# Reading the interface of a minibinder on a bacterial BD-FAE-like protein

The surface covered here consists of a stretch of β-strand and the helices and loops around it, on a bacterial BD-FAE-like domain-containing protein.

Target sequence: MQFVRARAAEFGIDPERIGMIGDSAGGHLSALVALAGDEPLYSSEYRSDPNATVSSKVKAVVGFYGVYDMMAQSQHDLVARPRDNIAEKFLGTAPHTNRQVFFEASPISYAIVSRNSTRFLLIHGTDDDIVDPPTQSLAFLNALTQAGFFVRRLIIPGAGHFFVTDPVDDTSFGGFAGPRVLRFLADVL

Starting 88-residue minibinder: RPFFLATDGYIFRLGPPRPDDPSADPNDLRVTIIRDGEIFAAVVIRRDGEVDFLERPSDVRTIDELLASLSPSARAILRLLIYFFRRR

Predicted complex (target, then binder):
Amino acid sequence: MQFVRARAAEFGIDPERIGMIGDSAGGHLSALVALAGDEPLYSSEYRSDPNATVSSKVKAVVGFYGVYDMMAQSQHDLVARPRDNIAEKFLGTAPHTNRQVFFEASPISYAIVSRNSTRFLLIHGTDDDIVDPPTQSLAFLNALTQAGFFVRRLIIPGAGHFFVTDPVDDTSFGGFAGPRVLRFLADVL
Amino acid sequence: RPFFLATDGYIFRLGPPRPDDPSADPNDLRVTIIRDGEIFAAVVIRRDGEVDFLERPSDVRTIDELLASLSPSARAILRLLIYFFRRR
């Protein structure tokens, strides 16, 4: 995001009207950039940059079945995916070896009052067996709400994990979600 | 006022057509797609759902070819914009 803000004049980009959209791992990254993009851990490589004081936060995030709590994802993976732990593969370690990295990599860890500058729309299908709706999008909604964020959650009955790849029409999950995404962006950007 | 969406290394600039765009109508939607610091494509989505190219990659001739050239998330965004602006 800092490169986008630094190049805003070249493309006529208004840094105050930027949103991010991501699905699955992209939803995780989008939320993490929005909430933790200015953390010393993540922004230390930009400290010598004259634009380092420019906000790296985005105004809006739309997350499609994102991972917002890496610890919860790891626990879900132990039961649901015993030979393919997604959280451990992503982080290259396990919670019993390095619990702190799971905390630091979780957007929910940064859902606090002092970081309330981004508005969220969290979209999740009820039939997602890869990213668990109660422990991910619902838990993140609750944490953001308690910290005073503008956040909405859109649950799509019957949708699985990869529904954004389906064709879009009046009856598809994308056709249901799309107008609501655009309305959210129009309202908050 | 235009706004911007970032996904998968693309930036979408969304706003009304510029005054010097062909057949400019303030009710249409101009979409500029930026990748790697360059304009990848620019289109105008008309209120009737017709899509006119302002800029395009040399190997892209149709909207379906443009959609196929995008990542899945970027493709989904453009499909939703076209669908939303169609008249039914």

All structures and outcomes below were computed, with the predicted interface as the basis for judgment, and nothing was measured. Each mutant was built on the best design so far, called the reference. Mutated positions always belong to the binder.

## 1. F to Y at position 3, I to M at position 77

F3 lay in the binder's first strand and I77 in its second helix. Their contacts were unknown because the starting design could not be placed reliably on the target. Relative to the reference, these mutations made the predicted interaction weaker. The mutant could not be placed either, leaving no structural explanation, and it was dropped.

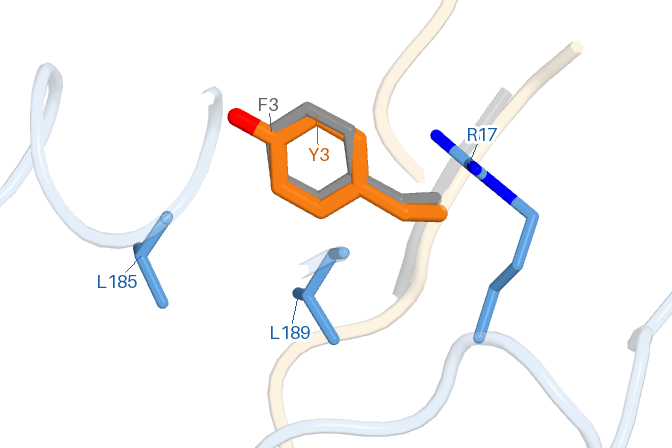
F to Y at position 3 near target R17, L185 and L189, with the old side chain gray, the new one orange and target residues blue. Each close-up shows one of several predicted models, with close polar atoms joined by dashes; a bond that most other predictions lack is treated as absent in the text.

## 2. A to I at position 6

A6, also in the first strand, likewise had no known partners. Bearing isoleucine here, the binder was predicted to bind more strongly, and it became the reference.

The model now settled on a placement. I6 rested against target M1, I18 and M20, while its backbone hydrogen-bonded to target G19 and I21. Isoleucine favors β-structure and buries more surface than alanine, so it probably anchored this pairing of strands.

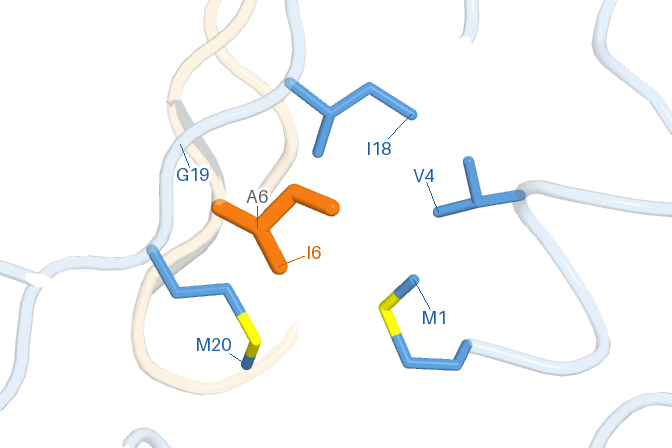
A to I at position 6, with target M1, V4, I18, G19 and M20.

## 3. E to R at position 38

E38, in the fourth strand, only grazed target F3 and F11. The variant's predicted binding paralleled the reference, which stayed. R38 still brushed target F11, and the position seemed too peripheral for a charge reversal to matter.

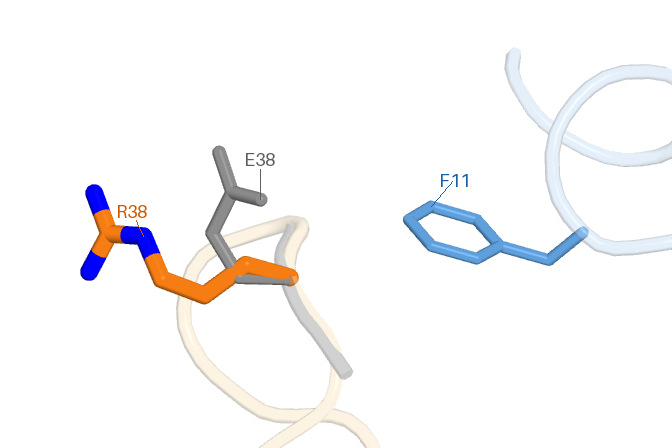
E to R at position 38, beside target F11.

## 4. R to M at position 13, D to N at position 36

R13, in the second strand, lightly touched target F11 and G12, and loop residue D36 skimmed target F3. This mutant was expected to bind less avidly than the reference and was discarded. Its placement became uncertain, which such faint contacts did not explain.

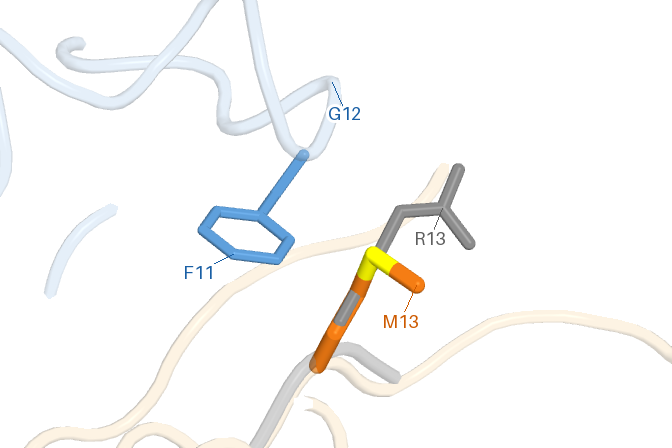
R to M at position 13, near target F11 and G12.

## 5. E to R at position 38, Y to R at position 83

E38 had only its glancing contacts. Y83, in the second helix, lay against target V168 and D169 and hydrogen-bonded to D170, including its backbone. When modelled, the pair appeared to impair binding, so it was not kept.

No reliable placement remained. Since the change at 38 had been neutral alone, suspicion fell on position 83, whose loop contacts may have mattered at this stage.

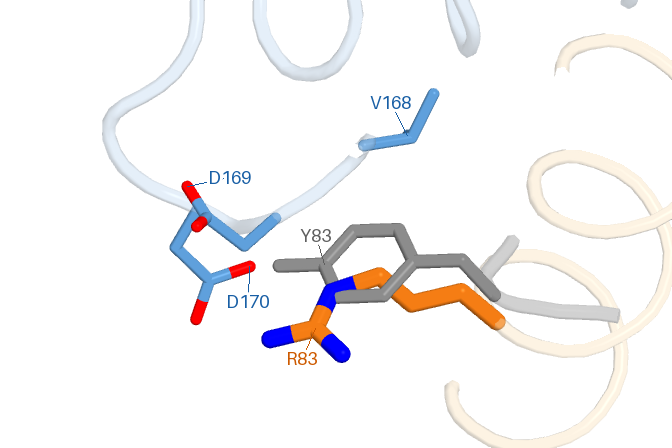
Y to R at position 83, with target V168, D169 and D170.

## 6. F to Y at position 3, A to M at position 76

F3 leaned on target R17 and L189, while A76, in the second helix, scarcely reached target V164. Together the mutations strengthened the predicted interaction, and both entered the reference.

Y3 kept the same partners, whereas M76 nestled against target F64 and V164. A long, flexible nonpolar side chain filling unused space was a plausible explanation, although neither mutation was tested alone.

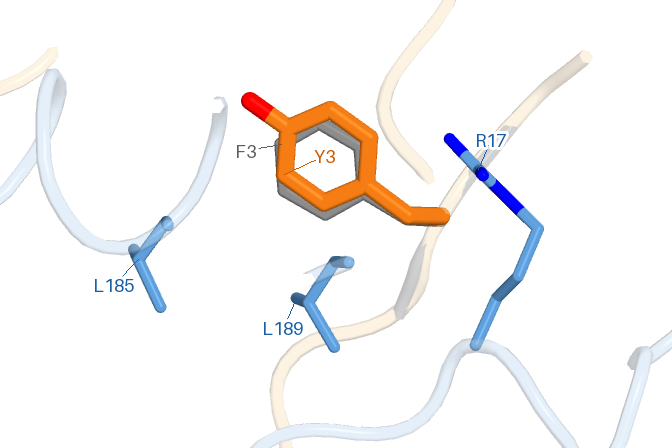
F to Y at position 3, with target R17, L185 and L189.

## 7. R to G at position 1, T to S at position 7

R1 lay against target R17, making a backbone hydrogen bond but bringing like charges together. T7 hydrogen-bonded to the backbone of target I21. With both substitutions, predicted binding strength was essentially unchanged, and the reference stood.

S7 preserved the hydroxyl and its bond. G1 hardly met target R17, and binder P2 lost its bond to that residue, while binder I11 left target V4. Relief of repulsion may have offset these losses.

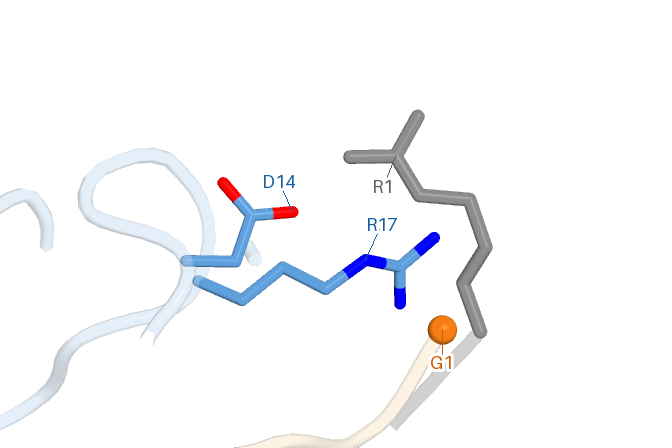
R to G at position 1, near target D14 and R17.

## 8. I to N at position 77

I77 pressed against target I21 from the second helix. In the prediction, this variant underperformed the reference by a wide margin and was rejected.

The binder no longer found a dependable placement. An amide probably suited this hydrophobic contact poorly, since burying it costs favorable interactions with water. Methionine had also featured in a losing pair, so shape may have mattered too.

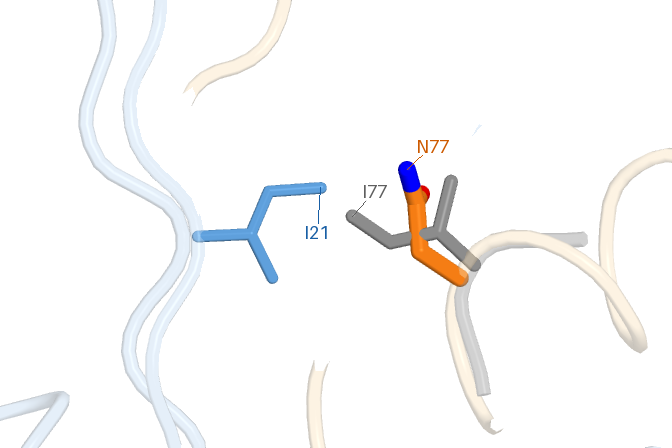
I to N at position 77, beside target I21.

## 9. R to Q at position 1, I to A at position 6

R1 contacted target R17, and I6 sat among target M1, V4, I18 and M20. The mutant was expected to bind less avidly than the reference and was set aside.

Q1 only brushed target R17. A6 retained the backbone hydrogen bonds but lost the side-chain packing. Given mutants 2 and 7, that packing was the likelier cause: strand pairing alone seemed not to replace it.

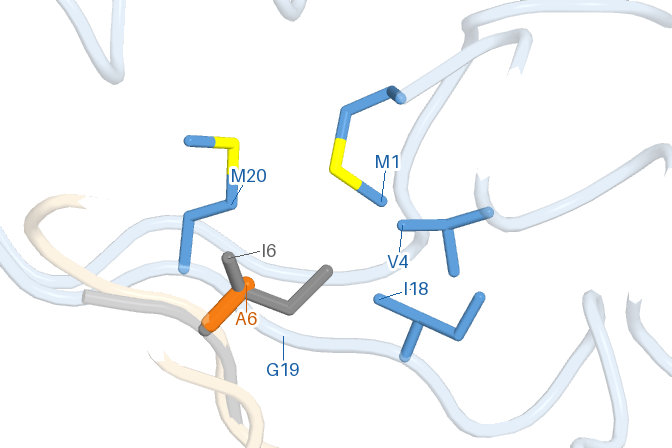
I to A at position 6, with target M1, V4, I18, G19 and M20.

## 10. S to R at position 73, R to N at position 87

Both sat in the second helix, where S73 hydrogen-bonded to target D23 and R87 had no consistent partner. Modelling this pair suggested severely impaired binding, and the reference remained.

The complex could not be modelled with confidence. Arginine might seem a natural partner for aspartate, but it may have been too bulky for serine's spot. The change at 87 could also have contributed.

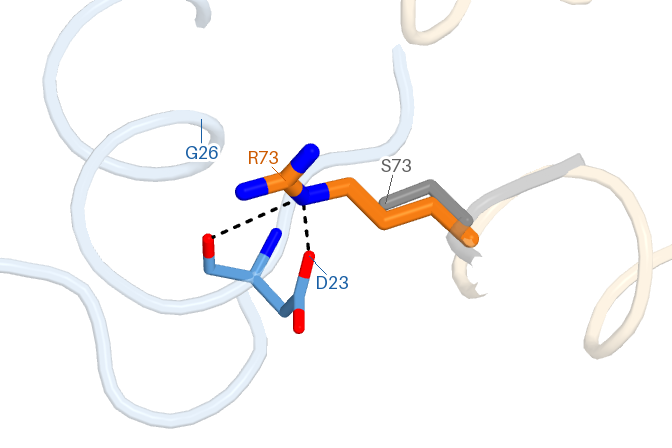
S to R at position 73, near target D23 and G26.

## 11. R to H at position 87

R87 still lacked a lasting target contact. Histidine made the predicted interaction neither stronger nor weaker and was not adopted. H87 found no regular partner either, which pointed toward position 73 as the previous mutant's main problem.

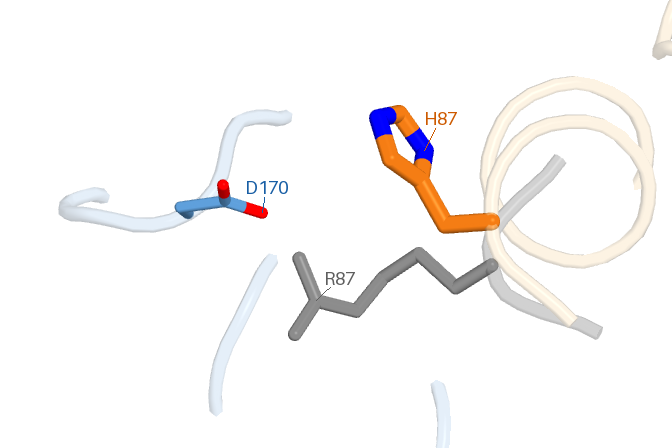
R to H at position 87, near target D170.

## 12. R to E at position 79, F to N at position 84

In the second helix, R79 rested on target V168, and F84 on target P179 and L182. Carrying both substitutions, the binder was predicted to bind far more strongly and became the reference.

E79 still met target V168. N84 kept only target L182, and binder R87 now reached target P179. Binder I11 lost target V4, and Y83 lost its bond to the target D170 backbone. These contacts did not readily explain so large a gain. Removing the bulky ring may have let the helix seat better, but neither mutation was isolated.

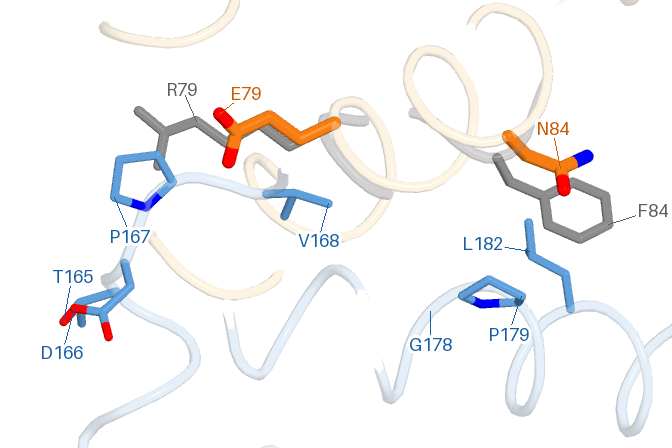
F to N at position 84 and R to E at position 79, with target residues including V168, P179 and L182.

## 13. F to W at position 4, S to N at position 73

F4, in the first strand, touched target G12, I13, D14 and I18, with backbone bonds to R17 and G19. S73 now only grazed target D23. The variant's computed binding fell short of the reference, so it was dropped.

W4 kept the backbone bonds but exchanged target I18 for R17, and N73 hydrogen-bonded to target D23. Other contacts appeared, though binder L80 lost target V168. Either larger side chain may have disturbed the fit despite the added bonding.

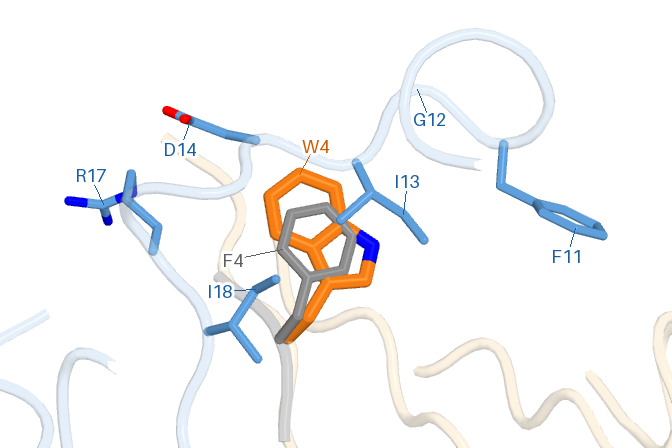
F to W at position 4, with target F11, G12, I13, D14, R17 and I18.

## 14. L to I at position 80, Y to R at position 83

L80, in the second helix, touched target V168 and G178. Y83 spread across target V168, D169, D170, G175 and P179, hydrogen-bonding to D170. This mutant was expected to bind about as well as the reference, which was retained.

I80 added target L182, and R83 formed a salt bridge with target D170. Meanwhile, binder L81 lost target L182 and R87 lost target P179, so gains and losses may have cancelled. Unlike mutant 5, this background accommodated arginine at 83.

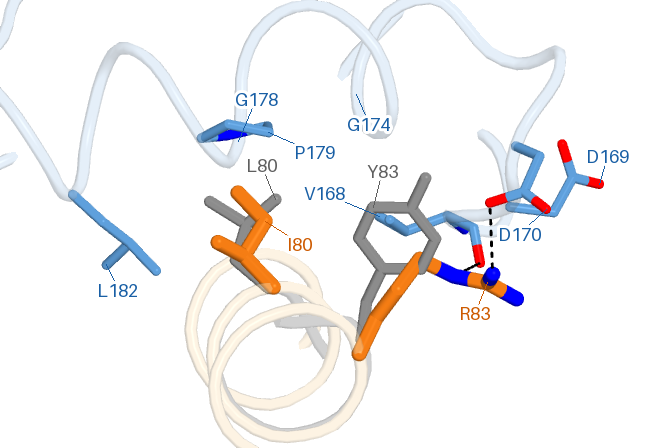
Y to R at position 83 and L to I at position 80, with target residues including V168, D170, G178 and L182.

## 15. L to M at position 80, Y to L at position 83

Again L80 began against target V168 and G178, with Y83 draped over the neighboring loop. As modelled, the pair appeared to enhance binding, and it became the reference.

M80 reached target G174, A177, G178 and V181. Glycine and alanine leave room on a helix surface that flexible methionine could plausibly fill. L83 touched only target D169, perhaps making way for binder R87, which traded target P179 for a salt bridge with D170. Binder M76 and E79 also gained contacts with target V168. The credit belonged to the pair.

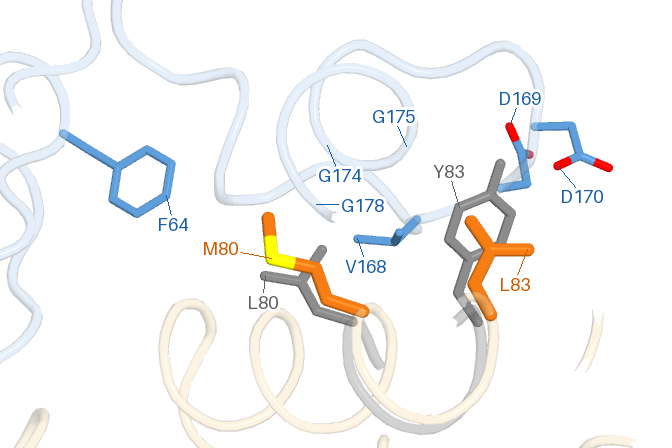
L to M at position 80 and Y to L at position 83, with target residues including V168, D169, G174 and G178.

## 16. R to N at position 75, L to W at position 83

R75, in the second helix, hydrogen-bonded to the backbone of target V164 and T165, and L83 touched target D169. Relative to the reference, the mutations weakened the predicted interaction and were discarded.

N75 made no lasting contact, presumably being too short. W83 covered more of the loop, but binder M76 lost target V168, and M80 lost target G174 and A177. The large ring may have shifted the helix.

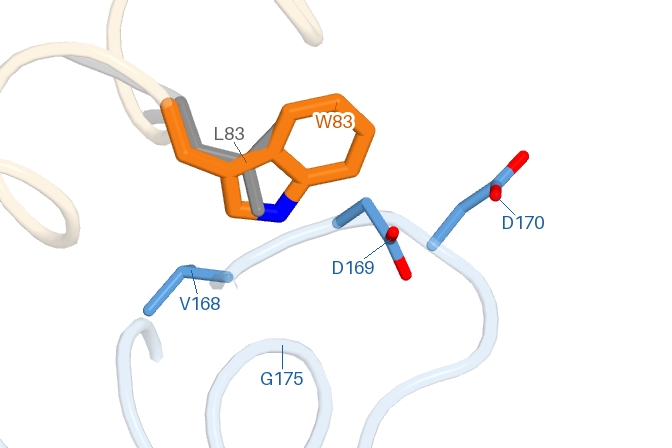
L to W at position 83, with target V168, D169, D170 and G175.

## 17. Y to N at position 3, R to Y at position 87

Y3 lay against target R17 and L189. R87 paired with target D170 and hydrogen-bonded to the backbone of target G175. With these substitutions, the binder was predicted to bind less strongly, and the reference stayed.

N3 hydrogen-bonded to target R17 and Y87 to target D170. However, the aromatic packing at 3 and salt bridge at 87 were gone, as were binder R1's bond to target R17 and L5's contact with target G19. The new hydrogen bonds apparently did not compensate.

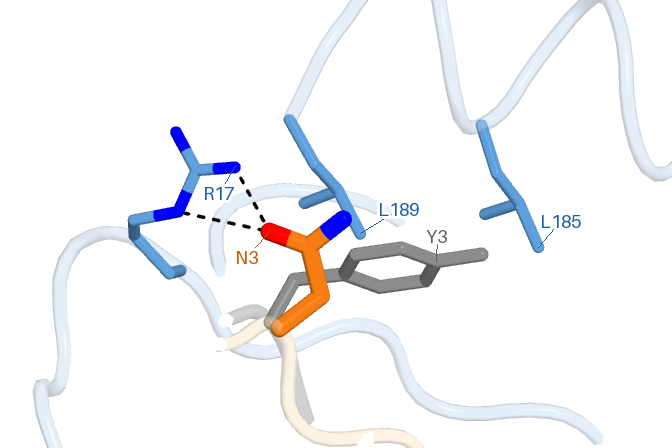
Y to N at position 3, with target R17, L185 and L189.

## What the predictions favor on this target

The best design was mutant 15, with a confidently modelled interface and far better predicted binding than the start. It carried Y3, I6, M76, E79, M80, L83 and N84.

Final sequence: RPYFLITDGYIFRLGPPRPDDPSADPNDLRVTIIRDGEIFAAVVIRRDGEVDFLERPSDVRTIDELLASLSPSARMILEMLILNFRRR

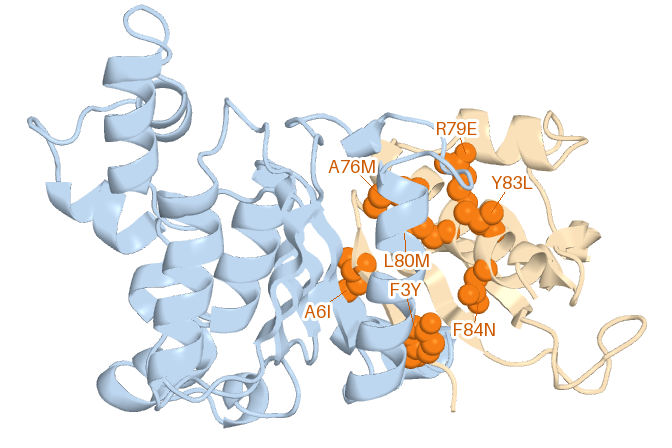
The final complex, with the target pale blue, the binder pale orange and side chains that differ from the start as orange spheres.

The predictions favored a binder strand paired with target R17 to I21, with isoleucine at binder position 6 covering target I18 and M20. Aromatics at 3 and 4 and a hydroxyl at 7 accompanied it.

On the binder's second helix, they favored isoleucine at 77 against target I21, methionine at 76 toward target F64 and V164, and methionine at 80 along target G174 to V181. Arginines at 75 and 87 reached the target backbone, the latter also pairing with target D170. E79 with N84, and M80 with L83, were supported only as pairs. Positions 1 and 38 looked tolerant.

The models argued against asparagine at 77 and alanine at 6. Less certainly, since these came in pairs, they disfavored enlarging serine 73, placing tryptophan at 4 or 83, and shortening arginine 75. Overall, they favored well-fitting nonpolar contacts over extra bulk or an added hydrogen bond.